# Side-chain recognition between an antibody Fv and a Novosphingobium ABM domain

The target was an ABM domain-containing protein from Novosphingobium.

Target sequence: MAIGGLVRLVPKPGAEAELLERVRDIVEDVRGEPGNVVAYVLRDDANPDDVLMFELFADDAAIAAHRAAPHSHEKGPKIAALLAKPMESQFVETRESLG

Starting Fv, numbered sequentially along each chain: VH: EVKLVESGGGLVAPGGSLKLSCAASGFTFSDYVFSWVRQTPEKRLEWVAYINNDGSQKYYPDTVKGRFTISRDNAKNTLYLQMSSLKSEDTAIYYCIRKKNGDEYWGQGTTLTVSS VL: DVLMTQTPLSLPVSLGDQASISCRSSQTEGDINPLASVEWYLQKPGQSPKLLIYRHTSRASGVPDRFSGSGSGTDFTLKISRVEAEDLGVYYCFQNAGEPQTFGGGTKLEIK

All structures and binding effects described here were predicted by computation, and none was measured.

## Mutant 1

VH K100Y changed a CDR-H3 lysine that grazed target D60. In CDR-L1, VL I32R replaced a side chain lying against target G76, I79, A80 and M87, and VL S37R one against F91. In CDR-L2, VL R55E removed an arginine that touched target I3 and F91 and paired with E93.

The mutant ranked far lower than the starting design, which remained the reference. No reliable pose emerged, but a charge among nonpolar residues and an acid facing target E93 were plausible liabilities.

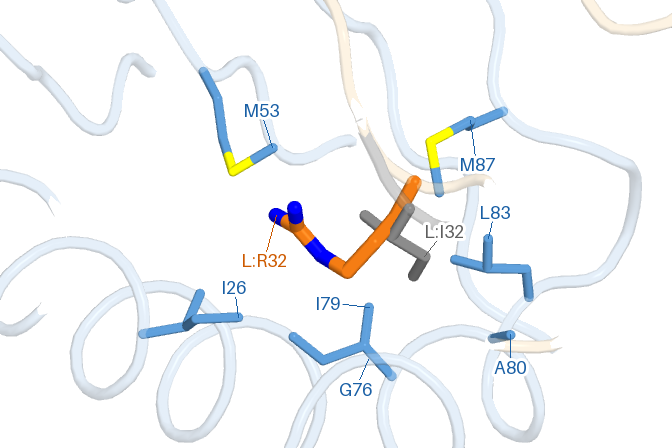
VL I32R near target G76, I79, A80 and M87, with the old side chain gray, the new one orange and target residues blue. Only one of the repeated predictions is pictured each time, with dashes for its possible hydrogen bonds; the text counts only contacts that most of the models share.

## Mutant 2

VH Q57N shortened a CDR-H2 residue that brushed target P34, A61 and A65. VL P34F and L35W enlarged CDR-L1 residues resting on target V7 and E55, and on G4 and F57, respectively.

The rank was essentially unchanged, and the reference stood. VL F34 reached target I26, M53 and M87, while VL W35 hydrogen-bonded to E55. Losing the salt bridge from VL E99 to target R67 may have offset these gains.

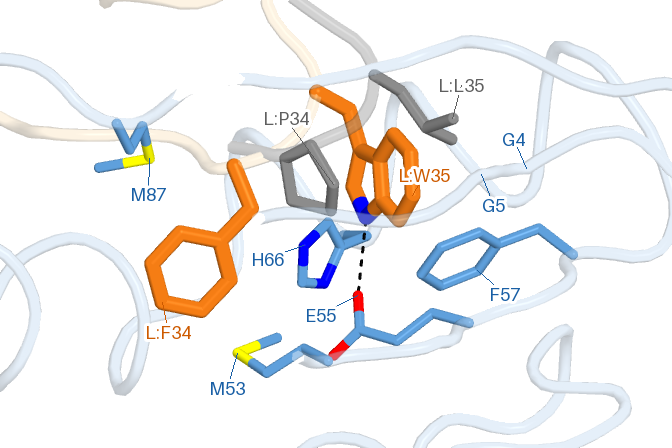
VL L35W and P34F near target G4, G5, M53, E55, F57 and M87.

## Mutant 3

VL I32Y and P34Y put tyrosines at the positions facing target I79 and V7, respectively, while VL R55S removed the partner of target E93.

This combination ranked far lower and was dropped. Without a dependable pose, the cause remained uncertain, though serine could not have preserved the salt bridge.

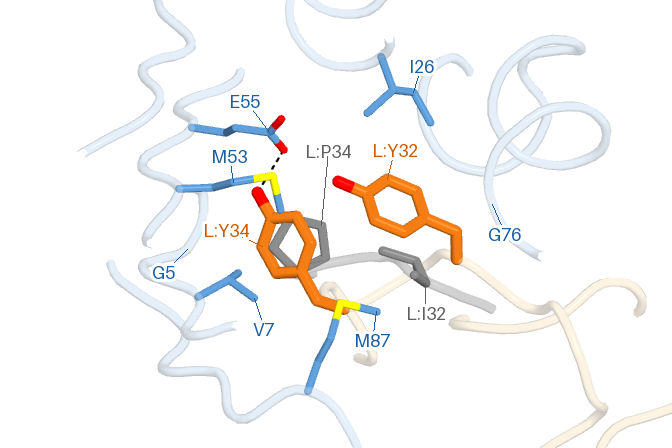
VL P34Y and I32Y near target V7, M53, E55, G76 and M87.

## Mutant 4

VL I32Y and P34F were combined with VL N33I, which replaced an asparagine hydrogen-bonded to target H66.

Ranking higher, this mutant became the reference. VL Y32 lay along target S72, H73, G76 and P77, hydrogen-bonding to H73, and VL I33 leaned on R67. VL F34 nestled among target I26, M53, H66 and M87, and its backbone bonded to H66. Filling this largely nonpolar site probably helped, although VL P34F had brought no net gain with its earlier companions.

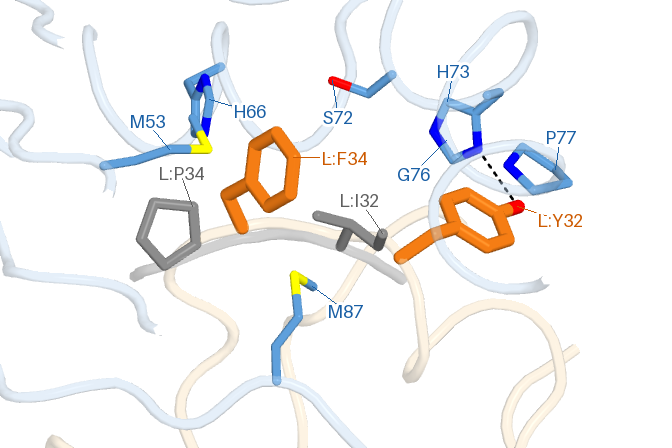
VL P34F and I32Y near target M53, H66, S72, H73, P77 and M87.

## Mutant 5

VH K100E, VL D31Q and VL A97S (CDR-L3) altered residues with only glancing contacts: to target D60, to A80 and M87, and to R67, respectively.

The mutant ranked higher and was adopted as the reference. VL Q31 settled on target P86, and VH Y59 gained contact with H73 and a hydrogen bond to the A68 backbone. The benefit may have been indirect, since VH E100 and VL S97 made little or no contact.

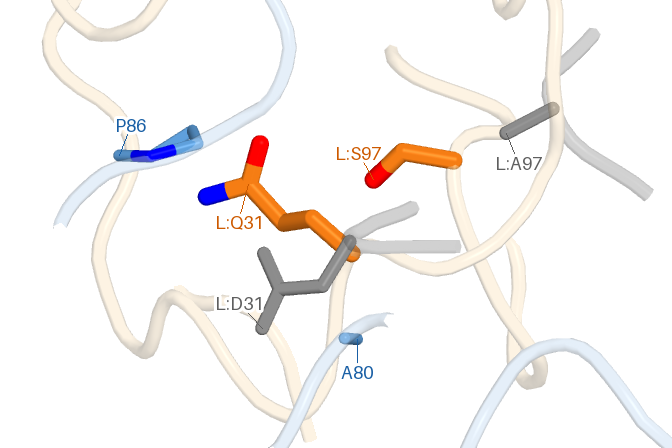
VL D31Q and A97S, with target A80 and P86.

## Mutant 6

VH E100K, VL Q31D and VL I33N restored starting residues. VH E100 had skimmed target D60 and A61, VL Q31 had touched P86, and VL I33 had rested on R67, S72 and H73.

These reversions ranked lower and were discarded. The pose moved, and VL N33 merely brushed target M87, suggesting that isoleucine had helped seat the loop.

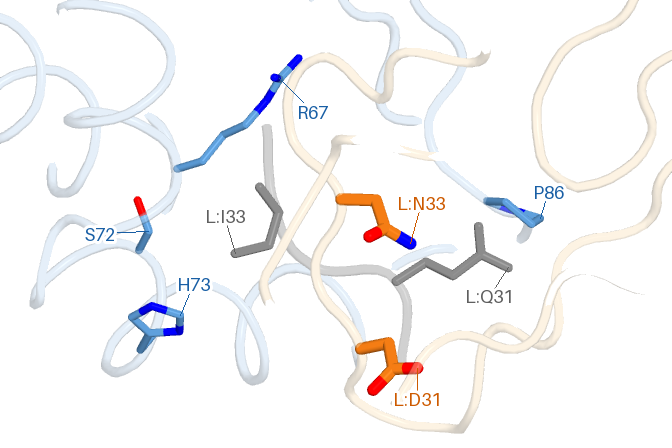
VL I33N and Q31D near target R67, S72, H73 and P86.

## Mutant 7

VL Q31L and I33Y revisited the contacts with target P86 and R67. VL H56K replaced a ring against target F91, and VL N96Y a residue just reaching R67.

The result ranked far below the reference. In a shifted pose, VL L31 met target P77 and both tyrosines met R67, but VL K56 found no lasting partner. Its flexible chain probably suited target F91 less well than a ring.

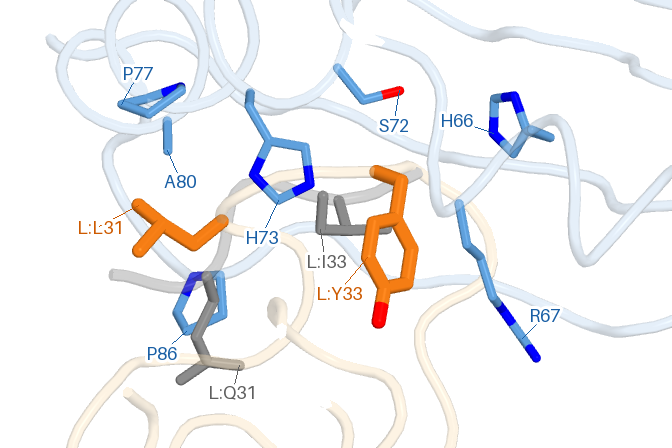
VL I33Y and Q31L near target R67, S72, H73, P77 and P86.

## Mutant 8

VH Y59P and VL Y32N removed tyrosines that both touched target H73. VL T28S trimmed a residue against target L83, K85 and P86, and VL S37G one grazing R67.

The mutant ranked far lower, with no trustworthy pose. Losing two aromatic surfaces was a possible cause, as was altered backbone flexibility from proline and glycine.

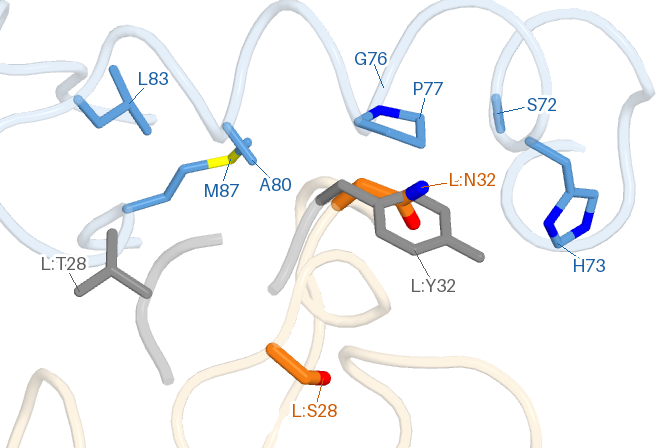
VL Y32N and T28S near target S72, H73, P77 and L83.

## Mutant 9

VH Y50W enlarged a CDR-H2 contact with target A68, and VL F34E put an acid in the nonpolar site. VL Y54F changed a framework residue skimming target D60, while VL R55H replaced the arginine now paired with D60.

A far lower rank followed. The pose shifted, the salt bridge vanished, and VL E34 hydrogen-bonded to target H66 but sat near E55. Charge repulsion and lost hydrophobic packing probably contributed.

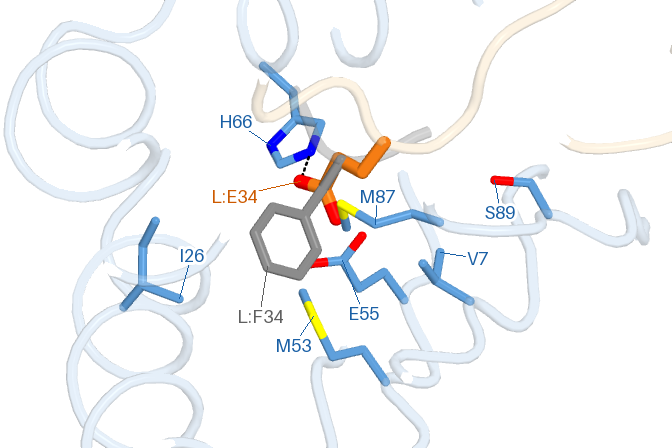
VL F34E near target V7, I26, M53, E55, H66 and M87.

## Mutant 10

VH E100K and VL I33N returned, now with VL Y32V, which removed the ring hydrogen-bonded to target H73.

This mutant ranked lower, leaving the reference in place. In an altered pose, VL V32 touched target G76, I79 and M87, much as the original isoleucine had. Neither it nor VL N33 held target S72 or H73, a likely cost.

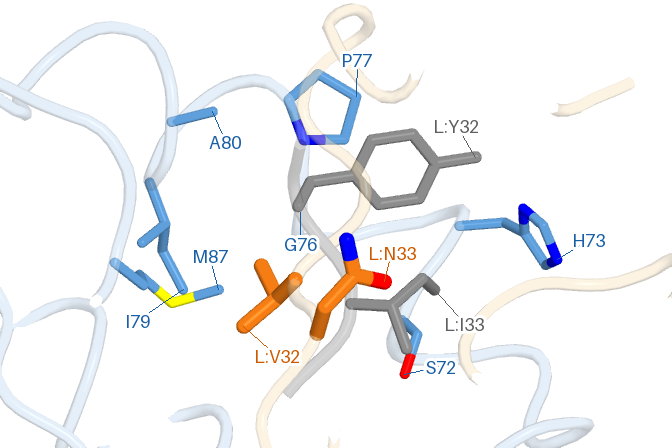
VL Y32V and I33N near target S72, H73, G76, I79 and M87.

## Mutant 11

VH Y50W and Y59F changed the tyrosines on target A68, while VL I33Y replaced the isoleucine against R67, S72 and H73.

Together they ranked far lower. Both VH rings still touched target A68, but VH F59 lacked the hydrogen-bonding hydroxyl. VL Y33 only grazed target M87, and VL E29 lost a salt bridge to K12, suggesting that CDR-L1 accommodated the tyrosine poorly.

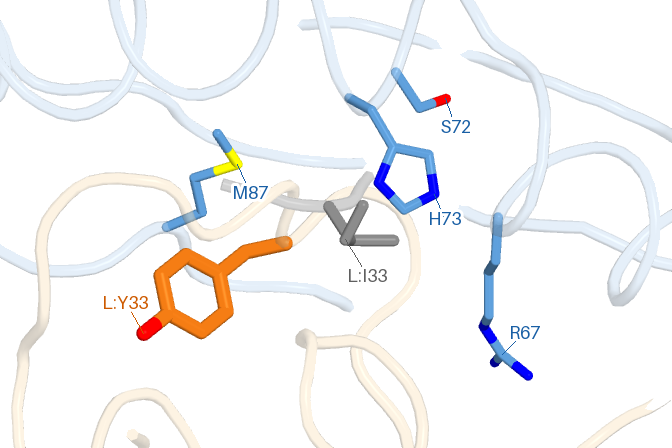
VL I33Y near target R67, S72, H73 and M87.

## Mutant 12

VL Y32M removed the ring on target H73. VL S37W and Y54L changed residues in slight contact with target R67 and D60, respectively.

The mutant fell far below the reference in rank. VL W37 reached target I63 and F91, VL M32 held only M87, and VL L54 had no stable contact. The bulky tryptophan may have contributed to the accompanying change of pose.

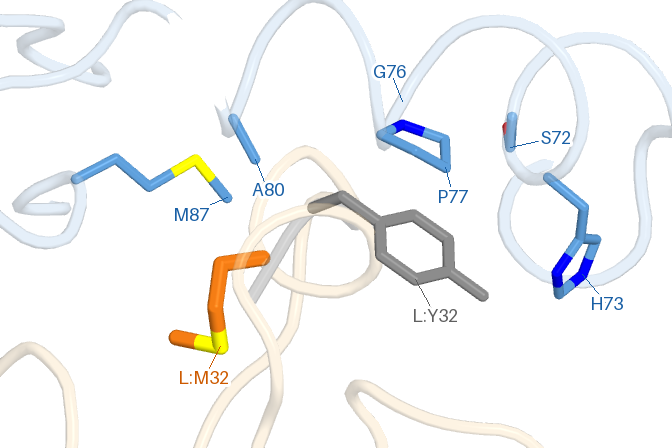
VL Y32M near target S72, H73, G76, P77 and M87.

## Mutant 13

Four mutations altered CDR-L1: VL T28F against target P86, VL Y32L against H73, VL F34Y in the nonpolar site, and VL S37N beside R67.

They ranked far lower and were not kept. In a displaced pose, VL F28 lost contact, VL L32 moved to target I79 and M87, and VL N37 met F91. VL Y34 retained only target M53 and H66, perhaps because its hydroxyl was costly to bury.

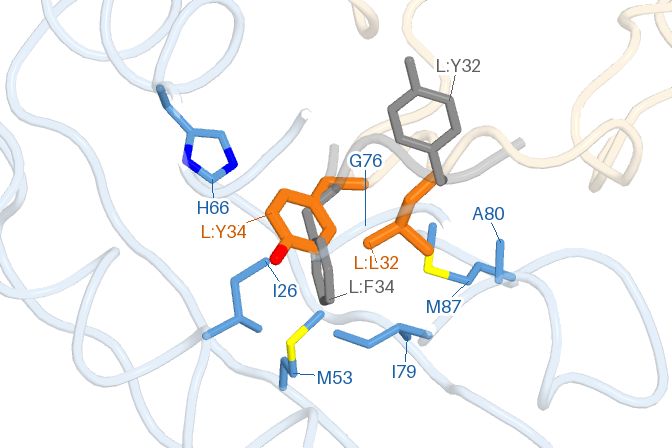
VL F34Y and Y32L near target I26, M53, H66, I79 and M87.

## Mutant 14

VH Y50Q removed the ring on target A68, VL I33G the side chain on R67, and VL R55M the charge paired with D60.

The rank was far lower. The pose changed, leaving VH Q50 and VL G33 with marginal contacts. VL M55 still touched target F91, so nonpolar packing there was apparently not enough to compensate for the losses.

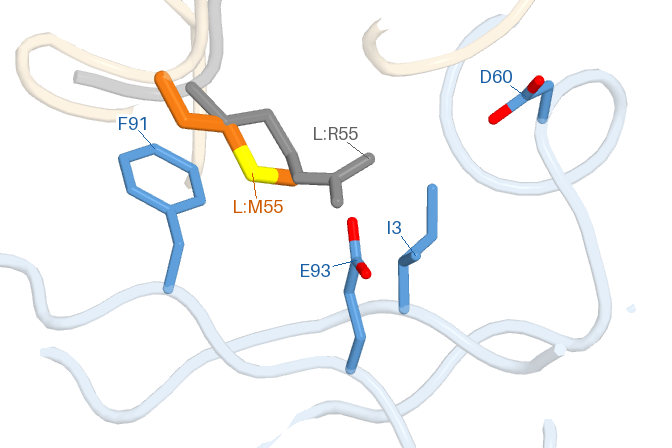
VL R55M near target I3, D60, F91 and E93.

## Mutant 15

VH V33I (CDR-H1), VH K99E (CDR-H3), and VL P100H and Q101S (CDR-L3) all changed residues without persistent target contacts.

The mutant ranked higher and became the reference. Only VH I33 reached the target, at D60 and A61, while the VH N101 backbone regained a hydrogen bond to D60. VH Y59 lost its bond to target A68, which was evidently dispensable. The longer VH I33 may have filled a gap, but the contacts revealed no role for the other mutations.

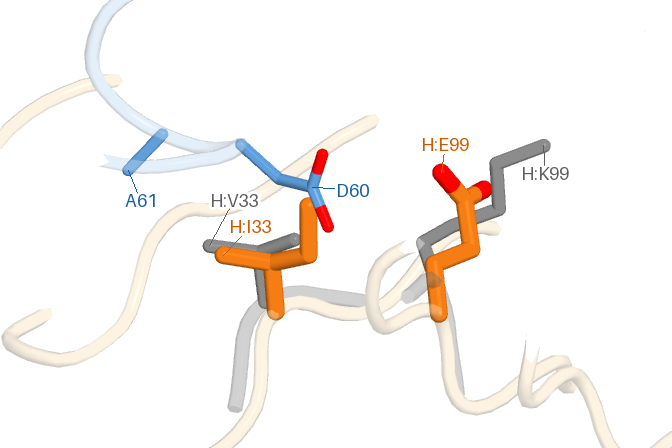
VH V33I and K99E with target D60 and A61, the old binder laid onto the new pose.

## Mutant 16

VH N101P replaced a residue hydrogen-bonded to target D60 and E93, and VL Y32F removed the hydroxyl near H73. VL R55G deleted the side chain again paired with target E93, and VL S97G one brushing R67.

This mutant ranked far lower and yielded no credible pose. Proline lacks a backbone NH and phenylalanine a hydroxyl, so several polar links were probably lost together.

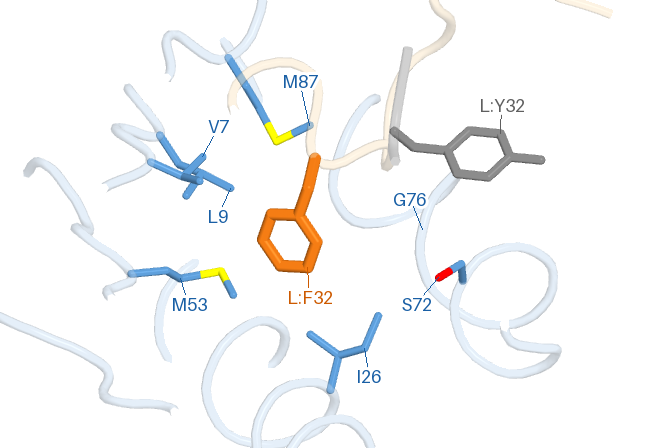
VL Y32F near target I26, M53, S72, G76 and M87, the mutant laid onto the reference pose.

## What the predictions favored

Mutant 15 was the best design and ranked far higher than the start. It carried VH V33I, K99E and K100E with VL D31Q, I32Y, N33I, P34F, A97S, P100H and Q101S.

Final sequence: VH: EVKLVESGGGLVAPGGSLKLSCAASGFTFSDYIFSWVRQTPEKRLEWVAYINNDGSQKYYPDTVKGRFTISRDNAKNTLYLQMSSLKSEDTAIYYCIREENGDEYWGQGTTLTVSS VL: DVLMTQTPLSLPVSLGDQASISCRSSQTEGQYIFLASVEWYLQKPGQSPKLLIYRHTSRASGVPDRFSGSGSGTDFTLKISRVEAEDLGVYYCFQNSGEHSTFGGGTKLEIK

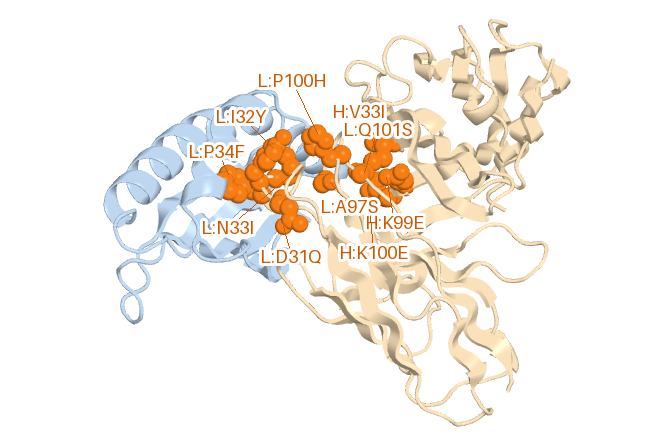
The final complex, with the target pale blue, the binder pale orange and side chains that differ from the start as orange spheres.

Because mutations always came in groups, preferences at single positions remained inferences. CDR-L1 carried much of the modelled interface. The predictions favored tyrosine at VL 32 for packing and hydrogen bonding to target H73, a branched aliphatic residue at VL 33 against R67, and phenylalanine at VL 34 among I26, M53 and M87. Leucine at VL 35 covered target G4, G5 and V7, and a small serine at VL 37 hydrogen-bonded to R67.

Elsewhere, the favored design placed VL R55 beside target E93, with VL H56 on F91. VH N101 bonded to target D60 and E93, while VH I33, Y50 and Y59 covered the alanine-rich helix from A61 to A68. VH E100 lay close to the like-charged target D60, so its acid was not clearly an asset.

The predictions argued against an acid or hydroxyl in the nonpolar site at VL 34, replacing VL Y32, I33 or S37, and removing the positive charge at VL 55.